# Shaping a minibinder for an Acinetobacter PAAR protein

The binder covers a mixed surface on a PAAR domain-containing protein from Acinetobacter: exposed strand edges, loops bearing phenylalanines and charged residues, and a leucine-rich helix. It meets them with one helix and a small sheet. All structures and binding changes here come from computer prediction, with nothing measured experimentally.

Target: MSKPMITKGATTTHGGAVSEVLDTFSIDGKKIHLDGMQHYCPLCKKNVSAIGTDNTKNVMGKKMVFEGDKTTCGASFIANQGLAFADTGGAALGKNLLSQLTLNQPSHEFAERFLLRSLTTDEVIHNGEYEIYKNGQLVFKGKTDEEGMTQPISGVENEEIEIRILKEGKNHG

Starting binder: MKMKLLMRMFKALQKHNPGITPLSLFFDKDGNPVIRFRYDKPGAKPHEIIFDKDLNFISLSEL

A model of the two together, with the target as the first chain:
């Protein structure tokens, strides 16, 4: 029986509210609460910590927290319900991520294009040089277009695809 | 076929996390999908997200 994961804005049976979350990454548009993260418990009038018990998943070295998990004061978390991840407690997250995509591409298209951004400036890399390696071998050299997109990249099962950004070819404007 | 799906999974992640750039996409020795990426900010270390064969989330780690 799977339970929803706890995200920003969730509450507890003691009226506590989750505000501390992993800020650097969103899963299905939600920021998640992790083992050891704190909030104020208004019933117990003290800060309390989440107790994650699921050893099968790991986020940045910490356990995830699910509905029904406890705080150090014994309160239970209540999910604030996001349909995209609710039934599986995050277990089917990859499938939920796919359901968020509009699949407007014809069934005959196999390859995907990627937006490349600068590792130093947070800017889209227009007309920038990149390389594609498959299983450690260089297979393609290209430039991103004026929107920062690679050419279509395809692959088969058991390939490792590596994308190397060589040169930020930003056009002056 | 599965690589196409893994690529689409990254695009969905990037939609919700527009400040990430792909580094590599592969399946590990157990057939689990693996996506490595980096945040688009100075000093950011590479990150890795792993799913199981049924596309259930397993882990998110800093490399």
């Amino acid at each position: 029986m799977s339970k929803p994961m706890i995200t920003k804005g969730a509450t507890t049976t003691h009226g506590g509210a989750v505000s501390e979350v992993l800020d650097t990454f969103s899963i299905d548009g939600k920021k998640i609460h992790l083992d050891g993260m704190q909030h104020y418990c208004p019933l117990c009038k003290k800060n309390v910590s989440a107790i994650g018990t699921d050893n099968t998943k790991n986020v940045m070295g910490k356990k995830m927290v699910f509905e029904g998990d406890k705080t150090t004061c014994g309160a239970s978390f209540i999910a604030n319900q996001g349909l995209a991840f609710a039934d599986t407690g995050g277990a089917a997250l990859g499938k939920n991520l796919l359901s968020q995509l509009t699949l407007n591409q014809p069934s005959h298209e196999f390859a995907e294009r990627f937006l490349l951004r600068s590792l130093t400036t947070d800017e889209v890399i227009h007309n920038g040089e990149y390389e594609i390696y498959k299983n450690g071998q260089l297979v393609f050299k290209g430039k991103t277009d004026e929107e920062g997109m690679t050419q279509p990249i395809s692959g088969v099962e058991n390939e490792e695809i590596e994308i190397r950004i060589l040169k930020e070819g930003k056009n002056h404007g | 076929m599965k690589m196409k799906l893994l690529m689409r999974m990254f695009k969905a992640l990037q939609k919700h996390n527009p400040g990430i750039t792909p580094l590599s996409l592969f399946f590990d020795k157990d057939g689990n999908p693996v996506i490595r990426f980096r945040y688009d900010k100075p000093g950011a270390k590479p990150h890795e997200i792993i799913f199981d064969k049924d596309l259930n989330f397993i882990s998110l780690s800093e490399l």

Each mutant is built from, and compared with, the working design, the best so far. Substitutions always refer to the binder.

## Around the binder's fourth strand

What does R8N/L60W do? Result: it ranks lower, with no reliable placement on the target. Helix residue R8 had formed a salt bridge with target E112, while strand residue L60 lay against target F25, V59 and M60. Lost charge or added bulk could be responsible.

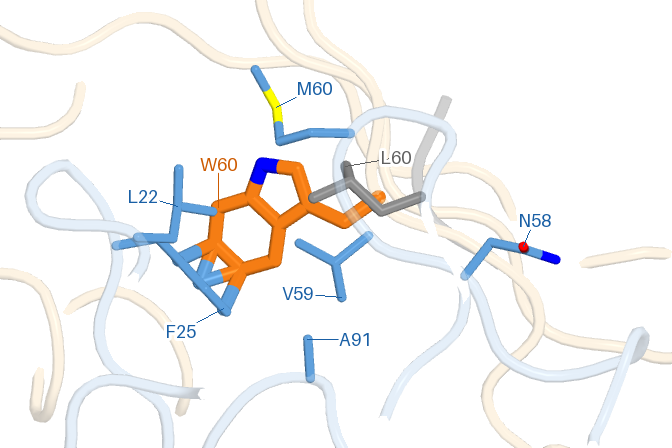
L60W near target F25, V59 and M60, with old side chains in gray, new ones in orange and target residues in blue. These views use one predicted model apiece and draw its polar contacts as dashes; a bond that most other predictions lack is treated as absent in the text.

Can isoleucine replace two aromatic rings, in F37I/F57I? Result: the mutant is predicted to impair binding, and its position is uncertain. F37, on the second strand, had touched target F25, and loop residue F57 had met target K57, V59, M64 and L93. The smaller, branched replacements may fit less well.

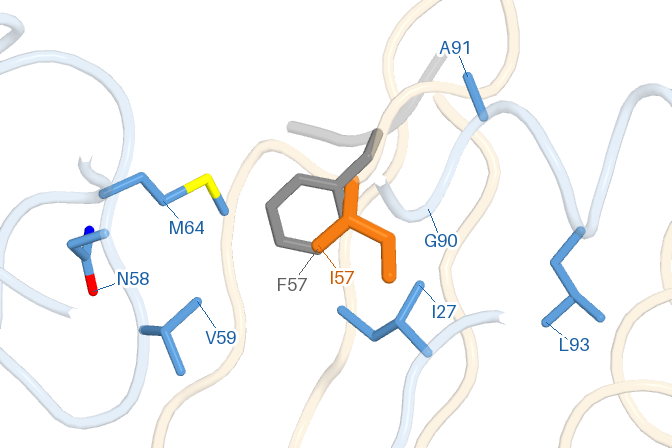
F57I beside target V59, M64 and L93.

How does K11A/L55A fare? Result: it comes out behind in the prediction, without a dependable binding mode. Helix residue K11 had contacted target E112 and F114 and hydrogen-bonded to the R113 backbone, a reach alanine lacks. Loop residue L55 had rested on target G94.

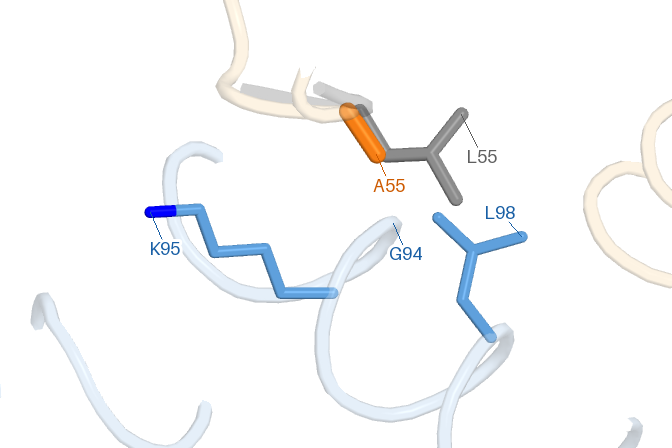
L55A near target G94, K95 and L98.

What about I58A/S59L, on the fourth strand? Result: it is expected to hurt, and the docking is unclear. Both residues had adjoined target N58, with I58 bonding backbone to backbone. Alanine favors strands less than isoleucine does, which might loosen that pairing.

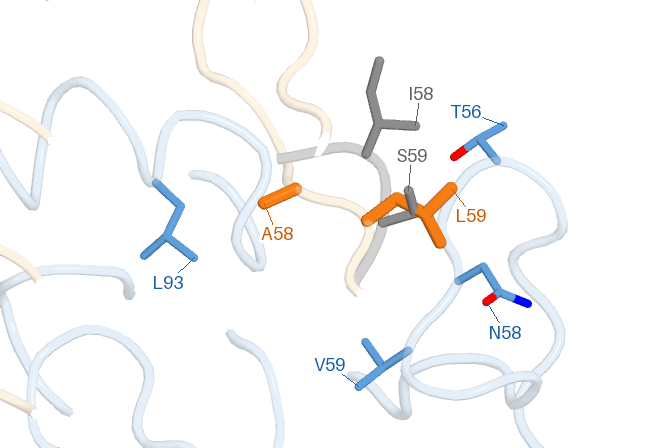
S59L and I58A, overlaid on the earlier pose, near target N58 and V59.

## Along the helix

What happens with two helix tyrosines, K4Y/H16Y? Result: this mutant is predicted to improve binding and becomes the working design. Y4 keeps the contact with target F110, now offering a ring. Y16 stays against target D28 and G29, trading a hydrogen bond to the G29 backbone for one to Q100. Either change could supply the gain.

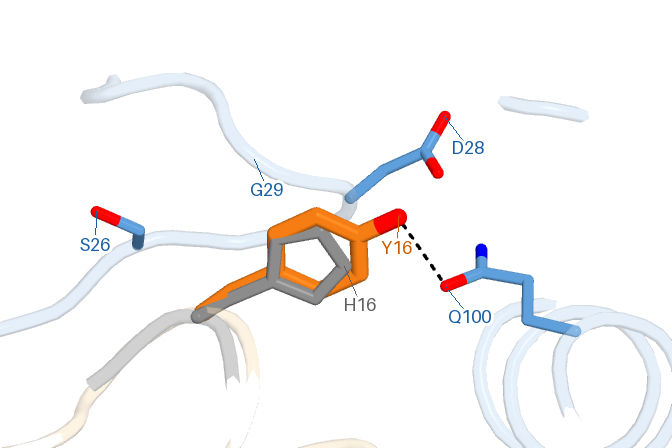
H16Y among target D28, G29 and Q100.

How does Y4M/I49V compare? Result: it ranks lower. M4 touches target L101 as well as F110, and third-strand V49 meets target F25, which isoleucine only grazed. However, binder L5, M9 and L13 lose contact with target L97 or L98, perhaps outweighing those additions.

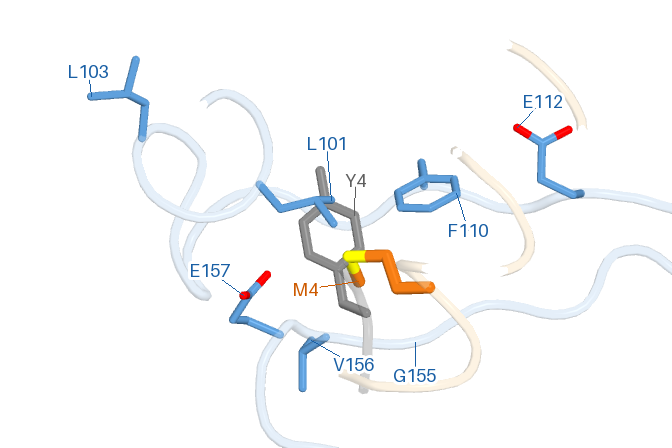
Y4M near target L101, F110 and E112.

Where does A12D/L23A land? Result: it comes out far ahead in the prediction and is carried forward. On the first strand, A23 preserves the backbone hydrogen bond to target I163. D12 exchanges alanine's contacts with target L97 and L101 for L93, and sits near the like-charged target D28. These contacts do not explain so large a gain.

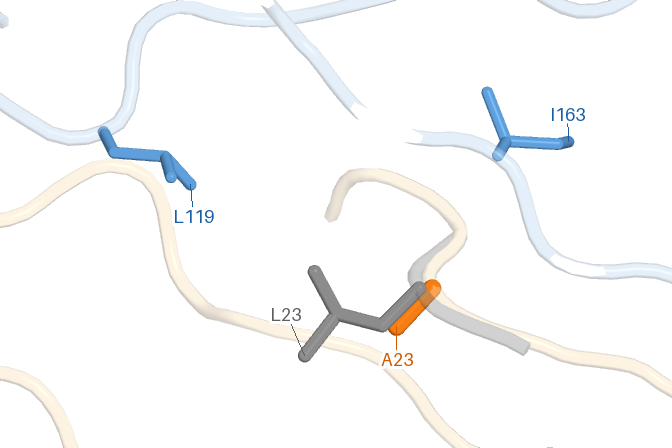
L23A beside target L119 and I163.

Will lysines serve, in Y4K/R8K? Result: the mutant is expected to be a much weaker binder. In the working design, Y4 touches target L101, F110, A111 and E112, hydrogen-bonding to the last; K4 retains only F110. K8 keeps the salt bridge to target E112, so the missing tyrosine is a plausible cause, though it is not isolated.

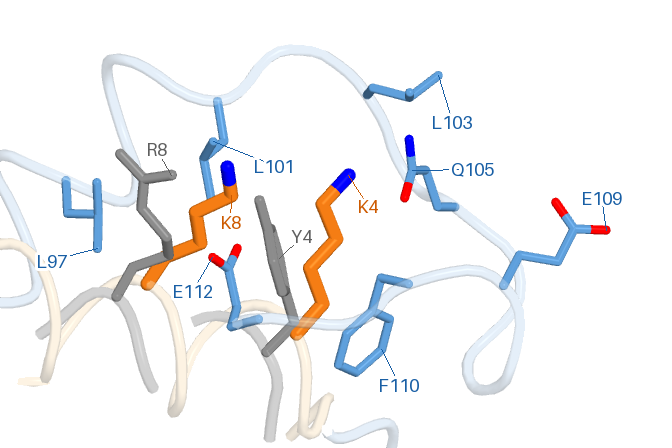
Y4K and R8K near target L97, F110 and E112.

What comes of L13I/N56F? Result: it ranks about the same, and the working design stays. I13 touches target F25 just as leucine did. Loop position 56 goes from brushing target D87 to brushing A91 and K95, so the ring apparently finds little to grip.

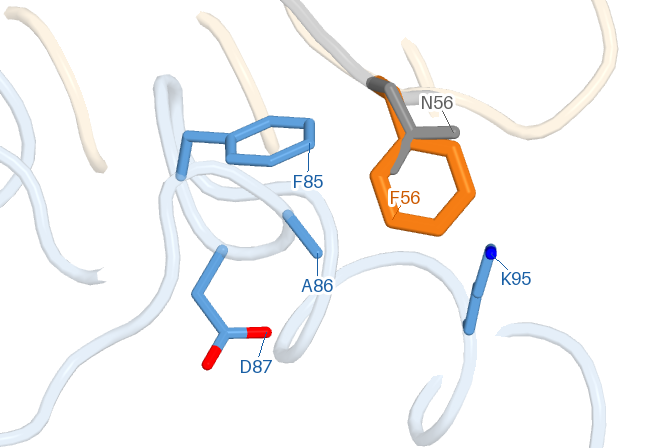
N56F near target D87 and K95.

And a more hydrophobic helix, with R8I/L13F? Result: it falls far behind in the prediction, with no trustworthy docking. Isoleucine cannot reproduce R8's salt bridge to target E112, and phenylalanine may crowd target F25, where L13 had rested.

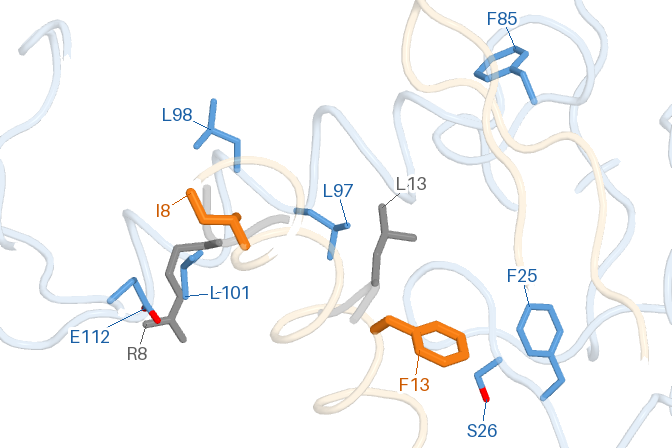
R8I and L13F near target F25, L97 and E112.

What do the valines of L5V/L13V bring? Result: they are expected to hurt substantially. V5 touches target L101 instead of L97 and L98, while V13 still reaches target F25. Binder M1, K2 and Y4 also lose contacts, so valine's low helix preference may be unsettling this end of the helix.

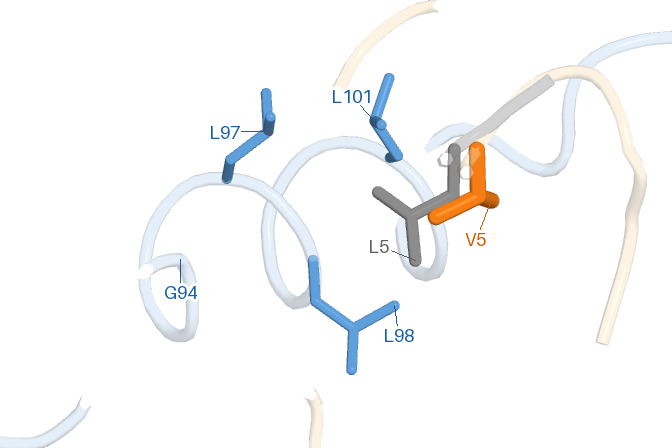
L5V near target L97, L98 and L101.

## The first two strands and the loop before the fourth

How does the loop respond to L55A/F57L? Result: the mutant ranks higher and becomes the working design. A55 touches target L98 as well as G94. L57 keeps target I27 and M64 and swaps V59 for M5, while binder N56 gains a hydrogen bond to target S2. Smaller side chains may let the loop settle differently. L55A's earlier loss came with a different partner substitution and background.

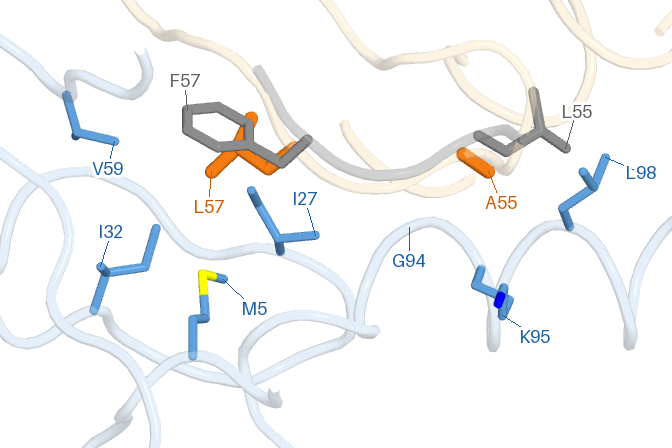
F57L and L55A near target M5, I27, G94 and L98.

What is the effect of L25V/F26K on the first strand? Result: it is predicted to impair binding severely, leaving the placement doubtful. L25 had touched target F114 and paired with the I161 backbone; F26 had lain against target E160. Lysine could complement that glutamate, but any such benefit seems outweighed by shortening the leucine or removing the ring.

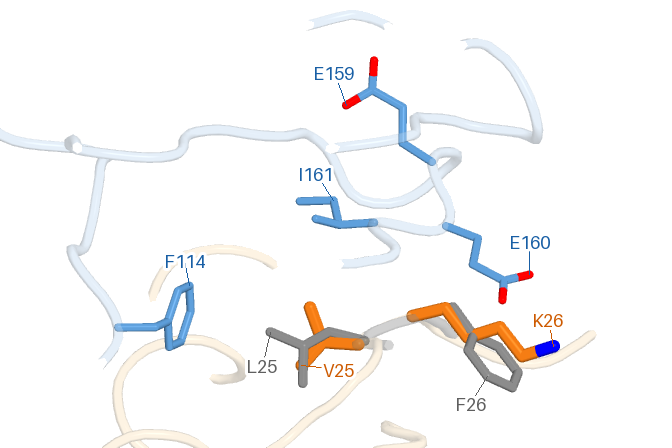
L25V and F26K, overlaid on the earlier pose, near target F114, E160 and I161.

How about F37L/N56K? Result: it ranks far lower, and no clear arrangement emerges. The substitutions remove the ring beside target F25 and the asparagine bonded to target S2. Both mutants lacking F37 lose, hinting that its ring matters, though each carries another change.

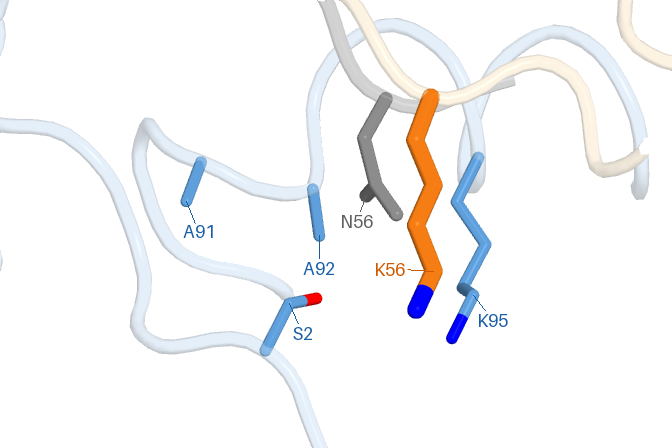
N56K, overlaid on the earlier pose, near target S2 and K95.

## Charged and polar positions

What follows from D12L/S24Y? Result: a much weaker binder is expected. L12 removes the like-charge pairing with target D28 and touches target L93 and L97. Y24 hydrogen-bonds to target E160, where serine had only made contact. Yet neighboring binder L25 loses target F114, and F27 loses target E157, suggesting a disturbed first strand.

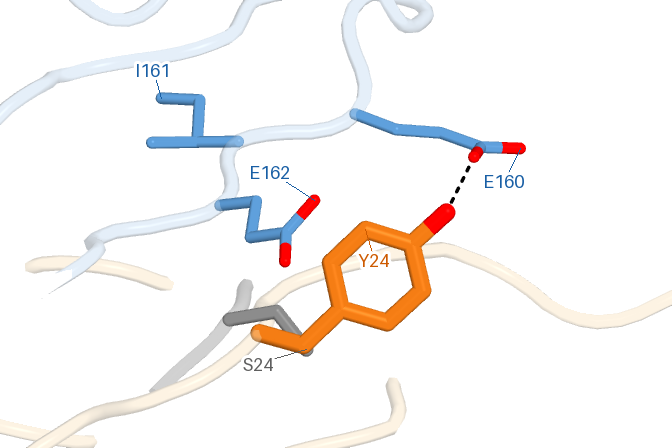
S24Y beside target E160, I161 and E162.

Where does R8E/E62A rank? Result: far lower, without a credible docked structure. A negative charge replaces the salt-bridge partner of target E112, probably causing repulsion. Alanine also shortens the fourth-strand side chain that had touched target M60.

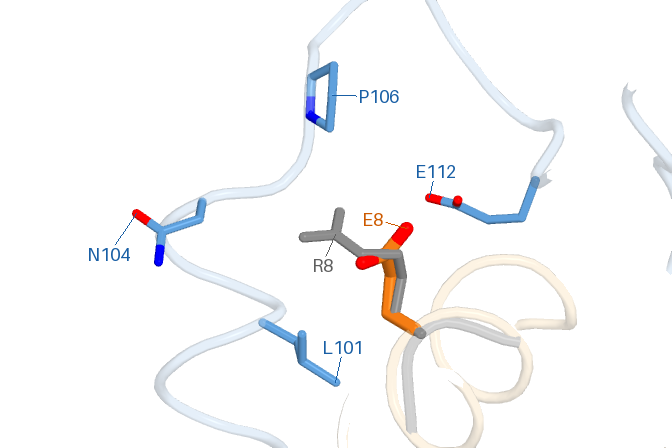
R8E, overlaid on the earlier pose, near target L101 and E112.

What does N17M/D40N do in the loops? Result: it comes out far behind in the prediction, and the binder shifts. N17 had touched target F25 and hydrogen-bonded to the S26 backbone; M17 meets target A84 instead. N40 hydrogen-bonds to target D122 but gives up aspartate's salt bridge with target R117. Losing these polar anchors may explain the movement.

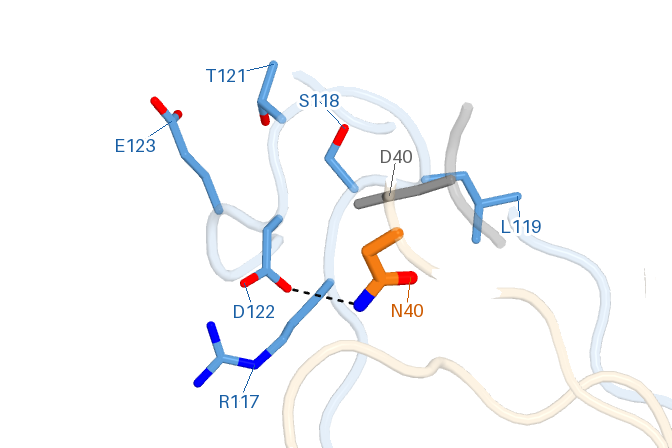
D40N near target R117 and D122.

## What this target wants

The best design overall carries K4Y/A12D/H16Y/L23A/L55A/F57L. It ranks far above the start, and its interface is predicted with confidence.

Final binder: MKMYLLMRMFKDLQKYNPGITPASLFFDKDGNPVIRFRYDKPGAKPHEIIFDKDANLISLSEL

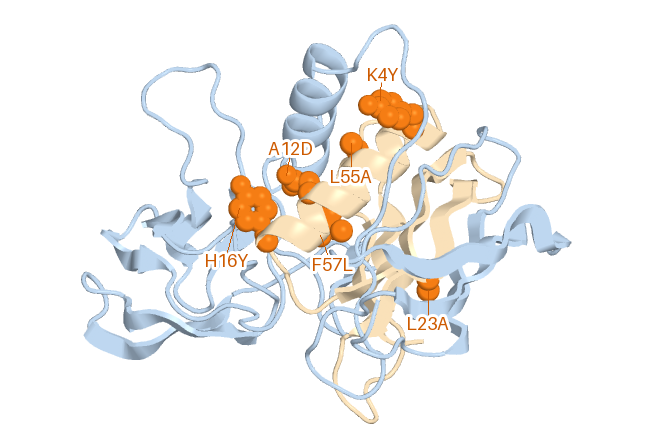
The final complex, with the target pale blue, the binder pale orange and side chains that differ from the start as orange spheres.

Because substitutions came in pairs, individual preferences remain inferences. The predictions favor backbone pairing on both sides of the binder's sheet: positions 23 and 25 with target I163 and I161, and 58 and 60 with target N58 and M60. They also favor hydrophobic cover for two target phenylalanines, with binder M7, F10 and L25 on F114, and binder L13, F37 and L60 on F25. Isoleucine appears tolerable at 13.

Around target E112, the preferred binder residues are tyrosine at 4, arginine at 8 and lysine at 11. Asparagine at 17 and aspartate at 40 supply polar anchors to target S26 and R117. The higher-ranked designs also bring tyrosine at 16, alanines at 23 and 55, leucine at 57 and, despite the nearby like charge, aspartate at 12.

The predictions argue against replacing R8 or F37, putting valines in the helix, or adding bulk at strand positions 24, 59 and 60. Even an attractive new contact can accompany a lower rank when established ones nearby slip away.